Target: DUF2513 domain-containing protein, from bacteria.

Target sequence: MKRDLELIRDLLFAIEASPEVDMVASLREKGYSEEQVGFHSYLLGDAEYARVIDVTTMGHVLPQALAINLTWKGYEFLDSARESNRWKKAKGALSKVGNTSFDVIVALLKEYAKQELGL

Starting minibinder sequence: NSPAEAAQDRKDEKRLKKSLKKAKKLFREVEEENTKKTQEKYLGQAKKFVQLAYKVKNAKLRSKFLRKFIRVARKYFAVVEQ

Structure prediction before any mutation:
Amino acid sequence: MKRDLELIRDLLFAIEASPEVDMVASLREKGYSEEQVGFHSYLLGDAEYARVIDVTTMGHVLPQALAINLTWKGYEFLDSARESNRWKKAKGALSKVGNTSFDVIVALLKEYAKQELGL
Amino acid sequence: NSPAEAAQDRKDEKRLKKSLKKAKKLFREVEEENTKKTQEKYLGQAKKFVQLAYKVKNAKLRSKFLRKFIRVARKYFAVVEQ
């Protein structure tokens, strides 16, 4: 399964809003499958952006997790990804170089924020 | 004390220190095992609540199981992160 950057961004917002908002239900309404949500939650947990519980069963092909809260790194990622124009710019740049780590995505977003402030 | 008594006292002290070291090791192993059992219990409960939440279609009941999941998962992380 290819990583979906829009799902990552939507997932960060959904974790921040949980448990008040049913995270999986809200992402299902946006058209993501439970398998997509579970795998991307696993990736965020593996990279330490969220505290997650591994919920993988024998029937799953890919690792599955359910997040309980963002870490400090997770909040930094969320905040960096919040501005829509900066996010669009980062996605455009990342499409040119292929897959990369979450840390590189965050670093790119932070660089664009610095440029906007003239730092 | 006589030389023989002093030698016996040192031997007795060495035996006591060895016994205390062994007891501390056993206590640590029991504490580690109890901590592991507690972690496995909370993890198992959290996974069960997720499975229940995914089986139900009723939004109110699903939300209840997800809240129980969150509460138990927090207990799990409190033990793991000590």

Every structure and outcome here is a computed prediction, and none has been measured.

## Design 1: Val50→Ala, Arg67→Asn, Phe77→Leu

Together, these substitutions are likely an improvement on the starting binder. On binder helix 2, Ala50 keeps the contacts that valine makes with target Val55 and Leu66. On helix 3, position 67 stays at the fringe near target Pro19, while Leu77 holds target Arg51 and Ile68 but gives up Val52 and Ile53.

Elsewhere, binder Ala46 now meets target Ile53, and binder Tyr54 meets target Val24 and Glu34. A smaller residue at 50 may let helix 2 settle closer, though no substitution is isolated. All three carry forward into the template, the best design so far, from which the next is built.

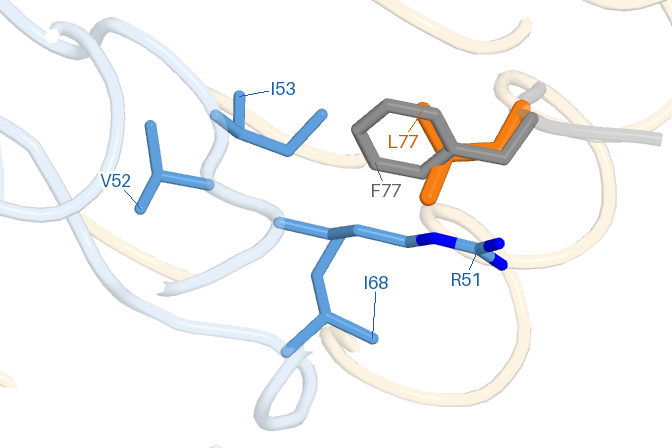
Binder Phe77→Leu, with the old side chain in gray, the new one in orange, and target Arg51, Val52, Ile53 and Ile68 in blue. Here and below, any dashes link polar atoms that lie close in one sampled model; a bond that most other predictions lack is treated as absent in the text.

## Design 2: Ala46→Trp, Gln51→Glu, Glu81→Val

This variant is predicted to bind far less tightly than the template, and it has no reliable placement on the target. In the template, binder Ala46 rests on target Ile53, binder Gln51 grazes target Val55 and Thr57, and binder Glu81 forms a salt bridge with target Arg51. Tryptophan may be too bulky for the alanine site, and valine cannot keep the charge pair, but their shares of the loss are unknown. The template stands.

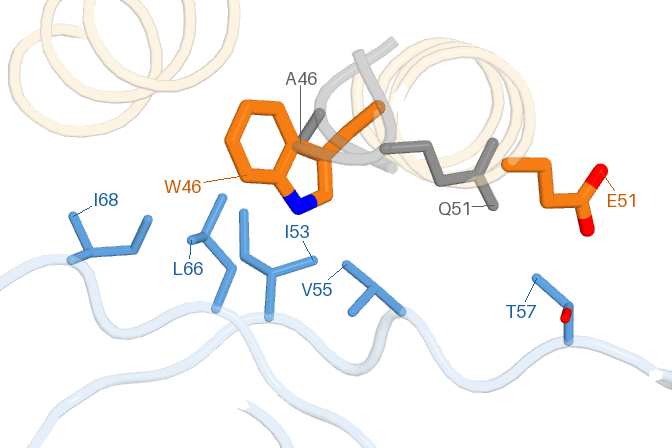
Binder Ala46→Trp and Gln51→Glu, with target Ile53, Val55 and Thr57.

## Design 3: Tyr54→Arg, Phe69→Leu, Tyr76→His

Built from the template, this variant is modelled as much the weaker binder and is dropped. Binder Tyr54 lies against target Val24, Glu34, Val37 and Leu66 and hydrogen-bonds to the backbone of target Ala65. Arginine instead touches target Val55 and bonds to Gln64. Binder Leu69 loses target Ile68, His76 loses target Ile53, and the binder shifts. Replacing three large aromatic residues probably removes too much hydrophobic contact.

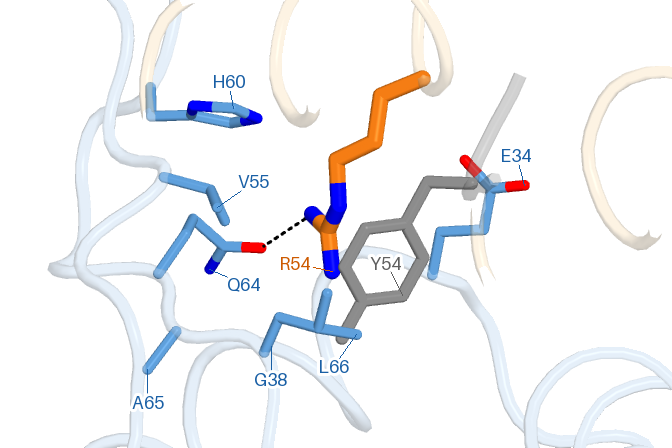
Binder Tyr54→Arg, with target Glu34, Val55, Gln64, Ala65 and Leu66.

## Design 4: Tyr54→Arg

With Tyr54→Arg alone, predicted affinity falls sharply. No dependable complex emerges, so this substitution is damaging even without its earlier partners. The tyrosine site is lined largely by target valines and a leucine, which probably suit a flat ring better than a flexible, charged chain, despite the nearby target Glu34. Tyr54 stays.

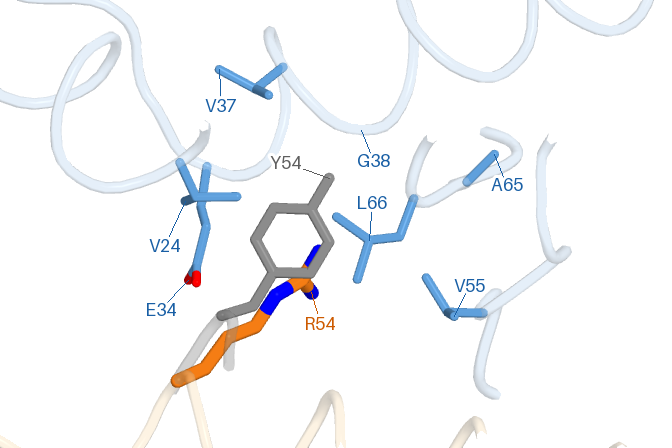
Binder Tyr54→Arg, with target Val24, Glu34, Val37, Ala65 and Leu66.

## Design 5: Tyr54→His

Tyr54→His is likely a large setback. The binder's position again becomes uncertain. Histidine keeps a ring but is shorter and more polar, so it may neither cover target Val24 and Val37 nor reach the Ala65 backbone. Aromatic character alone appears insufficient, and the template keeps tyrosine.

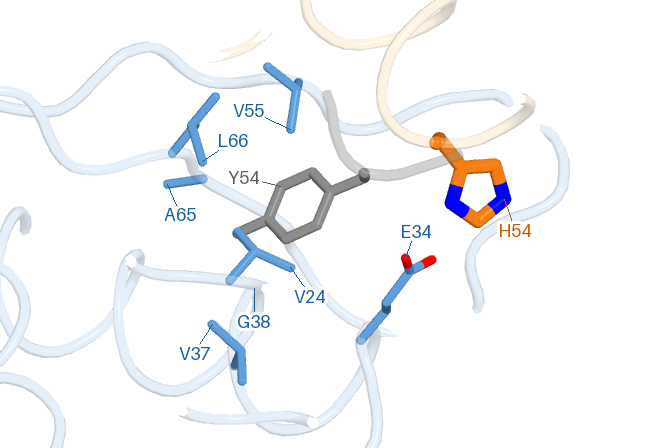
Binder Tyr54→His, with target Val24, Glu34, Val37, Ala65 and Leu66.

## Design 6: Lys47→Ile

The Lys47→Ile variant is expected to bind less tightly than the template. On helix 2, lysine only brushes target Ile53, Asp54 and Val55. Isoleucine sits against target Val55, but binder Leu43 loses target Ile53. One hydrophobic contact is traded for another, and removing a positive charge near target Asp54 may add to the cost. Lys47 stays.

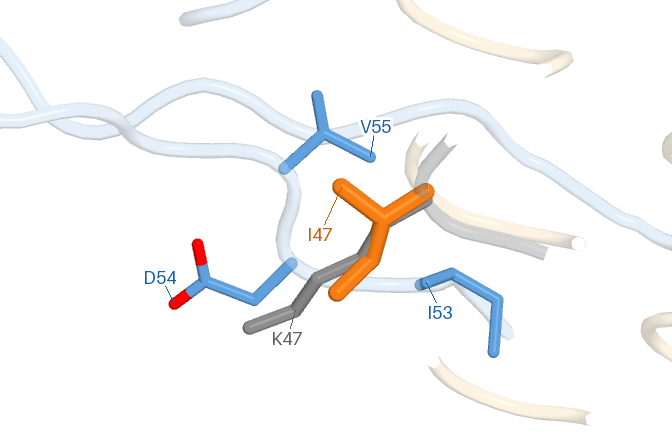
Binder Lys47→Ile, with target Ile53, Asp54 and Val55.

## Design 7: Lys47→His, Ala50→Ile

Made from the same template, this double variant is computed to be far weaker and is set aside. It cannot be placed reliably, leaving only the old contacts to interpret. Binder Ala50 already touches target Val55 and Leu66, so isoleucine may crowd them, while histidine largely removes the charge near target Asp54.

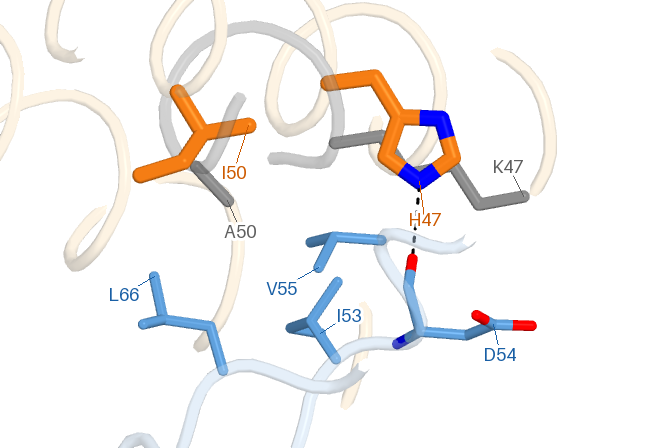
Binder Lys47→His and Ala50→Ile, with target Ile53, Asp54, Val55 and Leu66.

## Design 8: Ala50→Val, Tyr54→Leu, Ile70→Leu

With these substitutions, predicted affinity falls. Binder Val50 and Leu70 keep their predecessors' partners, but Leu54 retains only target Val24 and cannot make tyrosine's hydrogen bond. Binder Lys47 and Gln51 gain contacts along target Val55 to Thr57, while binder Leu43 leaves target Ile53, and binder Arg62 and Leu66 stop packing against target Asp22. Reduced coverage at 54 is one plausible contributor. The template is unchanged.

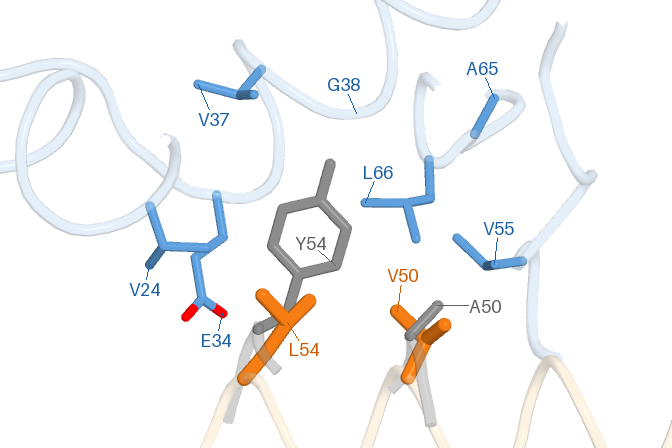
Binder Tyr54→Leu and Ala50→Val, with target Val24, Glu34, Val55 and Leu66.

## Design 9: Ala50→Ile

Ala50→Ile alone is likely a major setback. No trustworthy bound arrangement appears, so it could account for design 7 without the histidine. Alanine and valine both fit against target Val55 and Leu66, which suggests that isoleucine's extra carbon exceeds the available room. Ala50 stays.

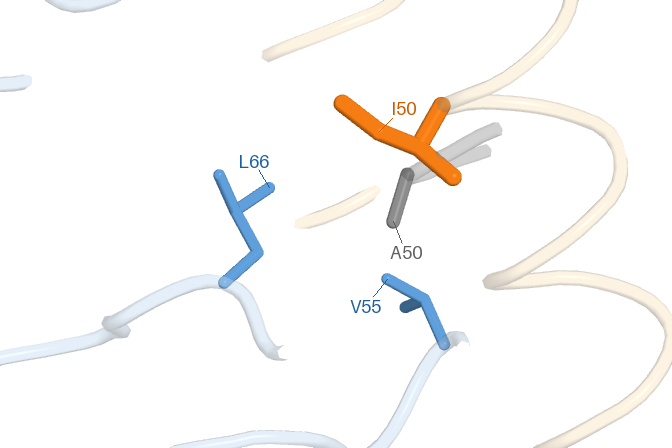
Binder Ala50→Ile, with target Val55 and Leu66.

## Design 10: Thr35→Ser, Ala50→Val, Ile70→Leu

This variant is predicted to bind much less tightly than the template and is dropped. Binder position 35, in a loop, has no lasting target contact either way. Leu70 keeps target Ile68 but loses Pro19. Val50 keeps its partners, yet binder Ala46 leaves target Ile53, and Tyr54 loses target Leu66 and the Ala65 hydrogen bond. Valine may prop helix 2 away from the target, consistent with design 1, although its effect is not isolated.

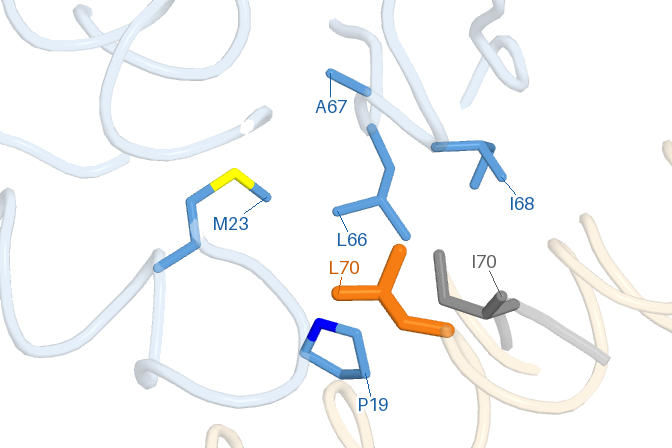
Binder Ile70→Leu, with target Pro19, Met23 and Ile68.

## Design 11: Arg62→Lys, Phe69→Ile, Glu81→Trp

Derived from the template, this helix 3 variant is modelled as the weaker binder. Binder Arg62 pairs with target Asp22 and touches Val24 and Ala25, whereas lysine pairs with target Glu34. Ile69 only skims the hydrophobic patch that phenylalanine covers, and Trp81 touches target Arg51 without a salt bridge. The binder shifts, and a new salt bridge from its Lys47 to target Asp54 apparently fails to offset the losses. Nothing carries forward.

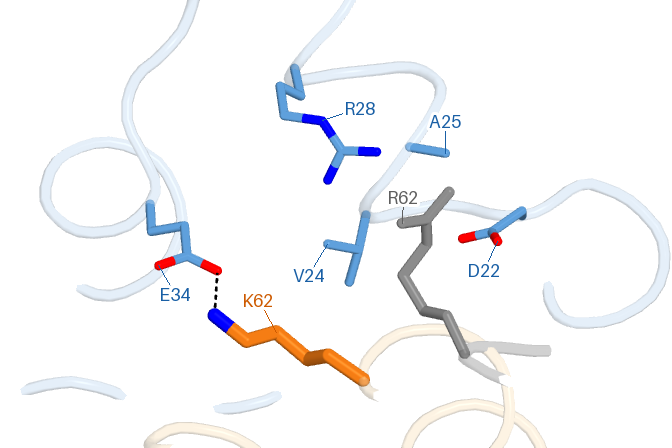
Binder Arg62→Lys, with target Asp22, Val24, Ala25, Arg28 and Glu34.

## Design 12: Gln51→Asn, Leu77→Phe

With Gln51→Asn and Leu77→Phe, predicted affinity rises. Binder position 51 remains in light contact with target Val55 and Thr57. The restored Phe77 keeps target Arg51 and Ile68 and regains Ile53. The ring's broader coverage is a plausible explanation, though asparagine may contribute, and design 1 may have improved in spite of its leucine. Both substitutions enter the template.

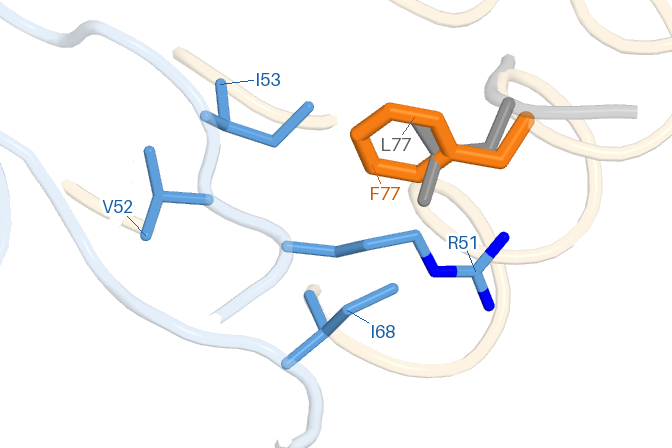
Binder Leu77→Phe, with target Arg51, Val52, Ile53 and Ile68.

## Design 13: Phe77→Gln

Phe77→Gln is likely a large step back from the new template. Glutamine keeps target Ile68 and adds a hydrogen bond to target Asn69, but loses Arg51 and Ile53. A polar bond that competes with water probably cannot repay the lost hydrophobic burial. Phe77 stays.

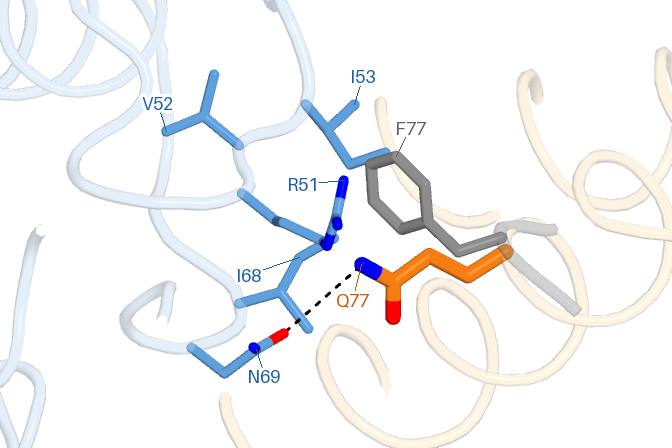
Binder Phe77→Gln, with target Arg51, Ile53, Ile68 and Asn69.

## Design 14: Phe69→Leu

The Phe69→Leu variant is expected to bind far less tightly than the template. Phenylalanine spans target Ile53, Leu66 and Ile68, while leucine misses Ile53. Binder Leu43 and Tyr76 also lose that residue, and binder Leu66 loses target Val24, although Tyr54 gains target Val55. Since leucine is also hydrophobic, the ring's size and shape seem to matter. Phe69 stays.

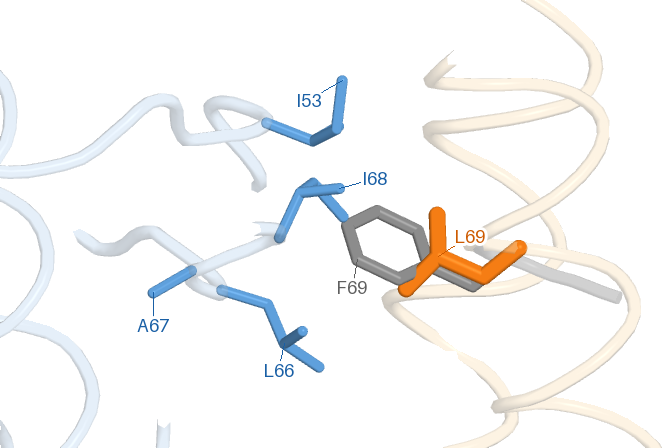
Binder Phe69→Leu, with target Ile53, Leu66, Ala67 and Ile68.

## Design 15: Ala50→Arg, Ser63→Ala

Built on the template, this variant is computed to be far weaker and is discarded. Its placement is unresolved. Binder Ser63 only grazes target Asp22, whereas Arg50 would bring a long, charged chain to target Val55 and Leu66, where even isoleucine seems too large. Arginine is the likelier cause, though it is not tested alone.

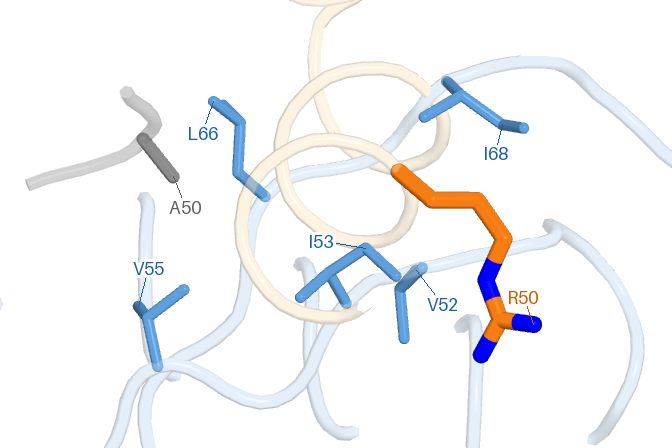
Binder Ala50→Arg, with the variant laid onto the template's pose beside target Ile53, Val55, Leu66 and Ile68.

## Design 16: Ser63→Asn, Arg74→Val

With these two helix 3 substitutions, predicted affinity falls steeply. Binder position 63 trades a faint contact with target Asp22 for one with Pro19, and position 74 brushes target Ile68 before and after. Binder Leu66 loses target Asp22. These small changes do not explain so large a drop. The template stands.

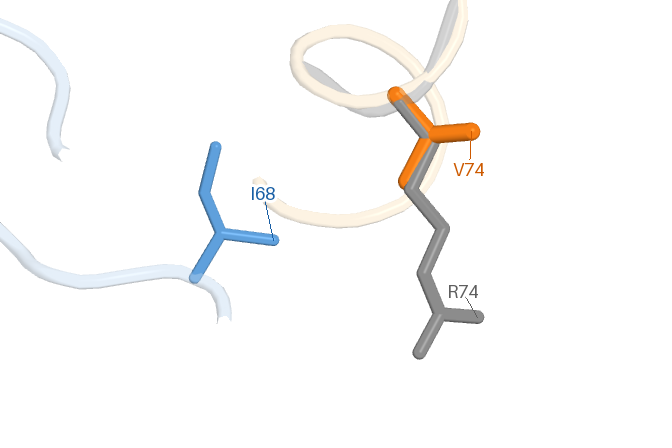
Binder Arg74→Val, with target Ile68.

## Design 17: Leu43→Val, Tyr76→Ile

This pair is likely a severe setback. Binder Leu43 and Tyr76 reach target Ile53 from helices 2 and 3, and neither replacement keeps a steady contact. The binder shifts, gaining contacts at target Pro19, Asp22 and Glu34 while its Ala46, Ala50 and Tyr54 each lose packing. The shorter, branched side chains probably lack the reach, and neither is kept.

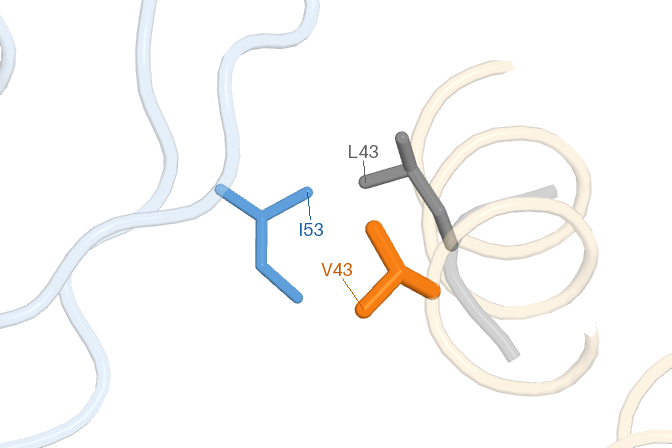
Binder Leu43→Val, with target Ile53.

## Design 18: Ala53→Gln

The Ala53→Gln variant is predicted to bind far more tightly than the template. This helix 2 position only grazes target Val24 with either side chain, so its own contacts do not explain the gain. Binder Lys47 now lies along target Asp54 and Val55 and forms a salt bridge with Asp54. Meanwhile, binder Leu43 loses target Ile53, Ala50 loses target Leu66, and Tyr54 loses its bond to target Ala65.

The effect may be indirect, through an adjustment of helix 2. The same salt bridge appears in designs 3 and 11, so it does not guarantee a gain. Gln53 is kept.

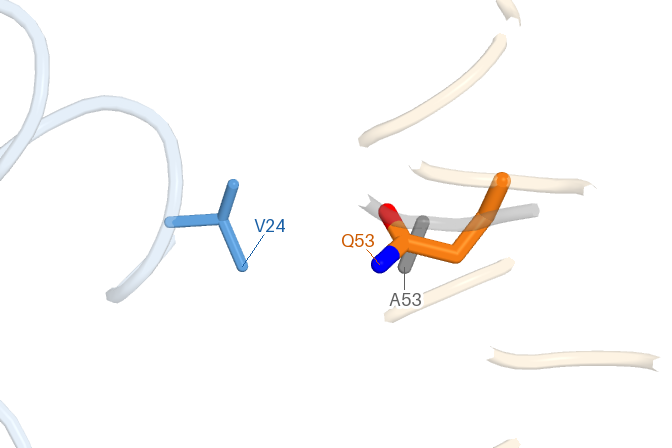
Binder Ala53→Gln, with target Val24.

## The resulting binder

Design 18 is the best overall, with a confidently modelled interface and a large predicted gain over the start. It carries Val50→Ala, Gln51→Asn, Ala53→Gln and Arg67→Asn, with position 77 back at phenylalanine.

Final sequence: NSPAEAAQDRKDEKRLKKSLKKAKKLFREVEEENTKKTQEKYLGQAKKFANLQYKVKNAKLRSKFLNKFIRVARKYFAVVEQ

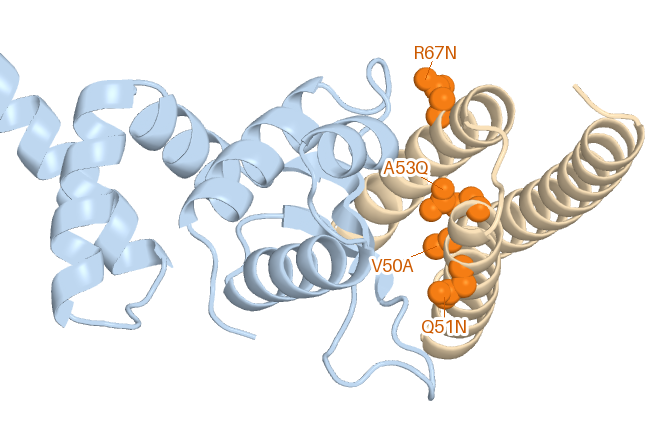
The whole final complex, with the target in pale blue, the binder in pale orange, and side chains that differ from the start as orange spheres.

## What the target wants

The predictions favor two binder helices covering the hydrophobic strand residues Ile53, Val55, Leu66 and Ile68 of the target. On helix 2, they favor small side chains at 46 and 50, tyrosine at 54 against target Val24 and Glu34, and glutamine at 53 for reasons that remain unclear. On helix 3, they favor phenylalanine at 69 and 77, with Ile70 and Ala73 also covering target Ile68.

Polar contacts surround this core in the final model. Binder Lys47, Arg62, Arg71 and Glu81 pair with target Asp54, Asp22, Glu20 and Arg51, respectively, and binder Asn51, Ser63, Asn67 and Arg74 supply hydrogen bonds. Most of these are not tested individually.

The predictions argue against bulk at binder position 50, arginine or histidine at 54, isoleucine at 47, leucine at 69 and glutamine at 77. Enlarging 46, shortening 43 and 76, and replacing Ser63 and Arg74 also look unfavorable, though that evidence comes only from combined substitutions.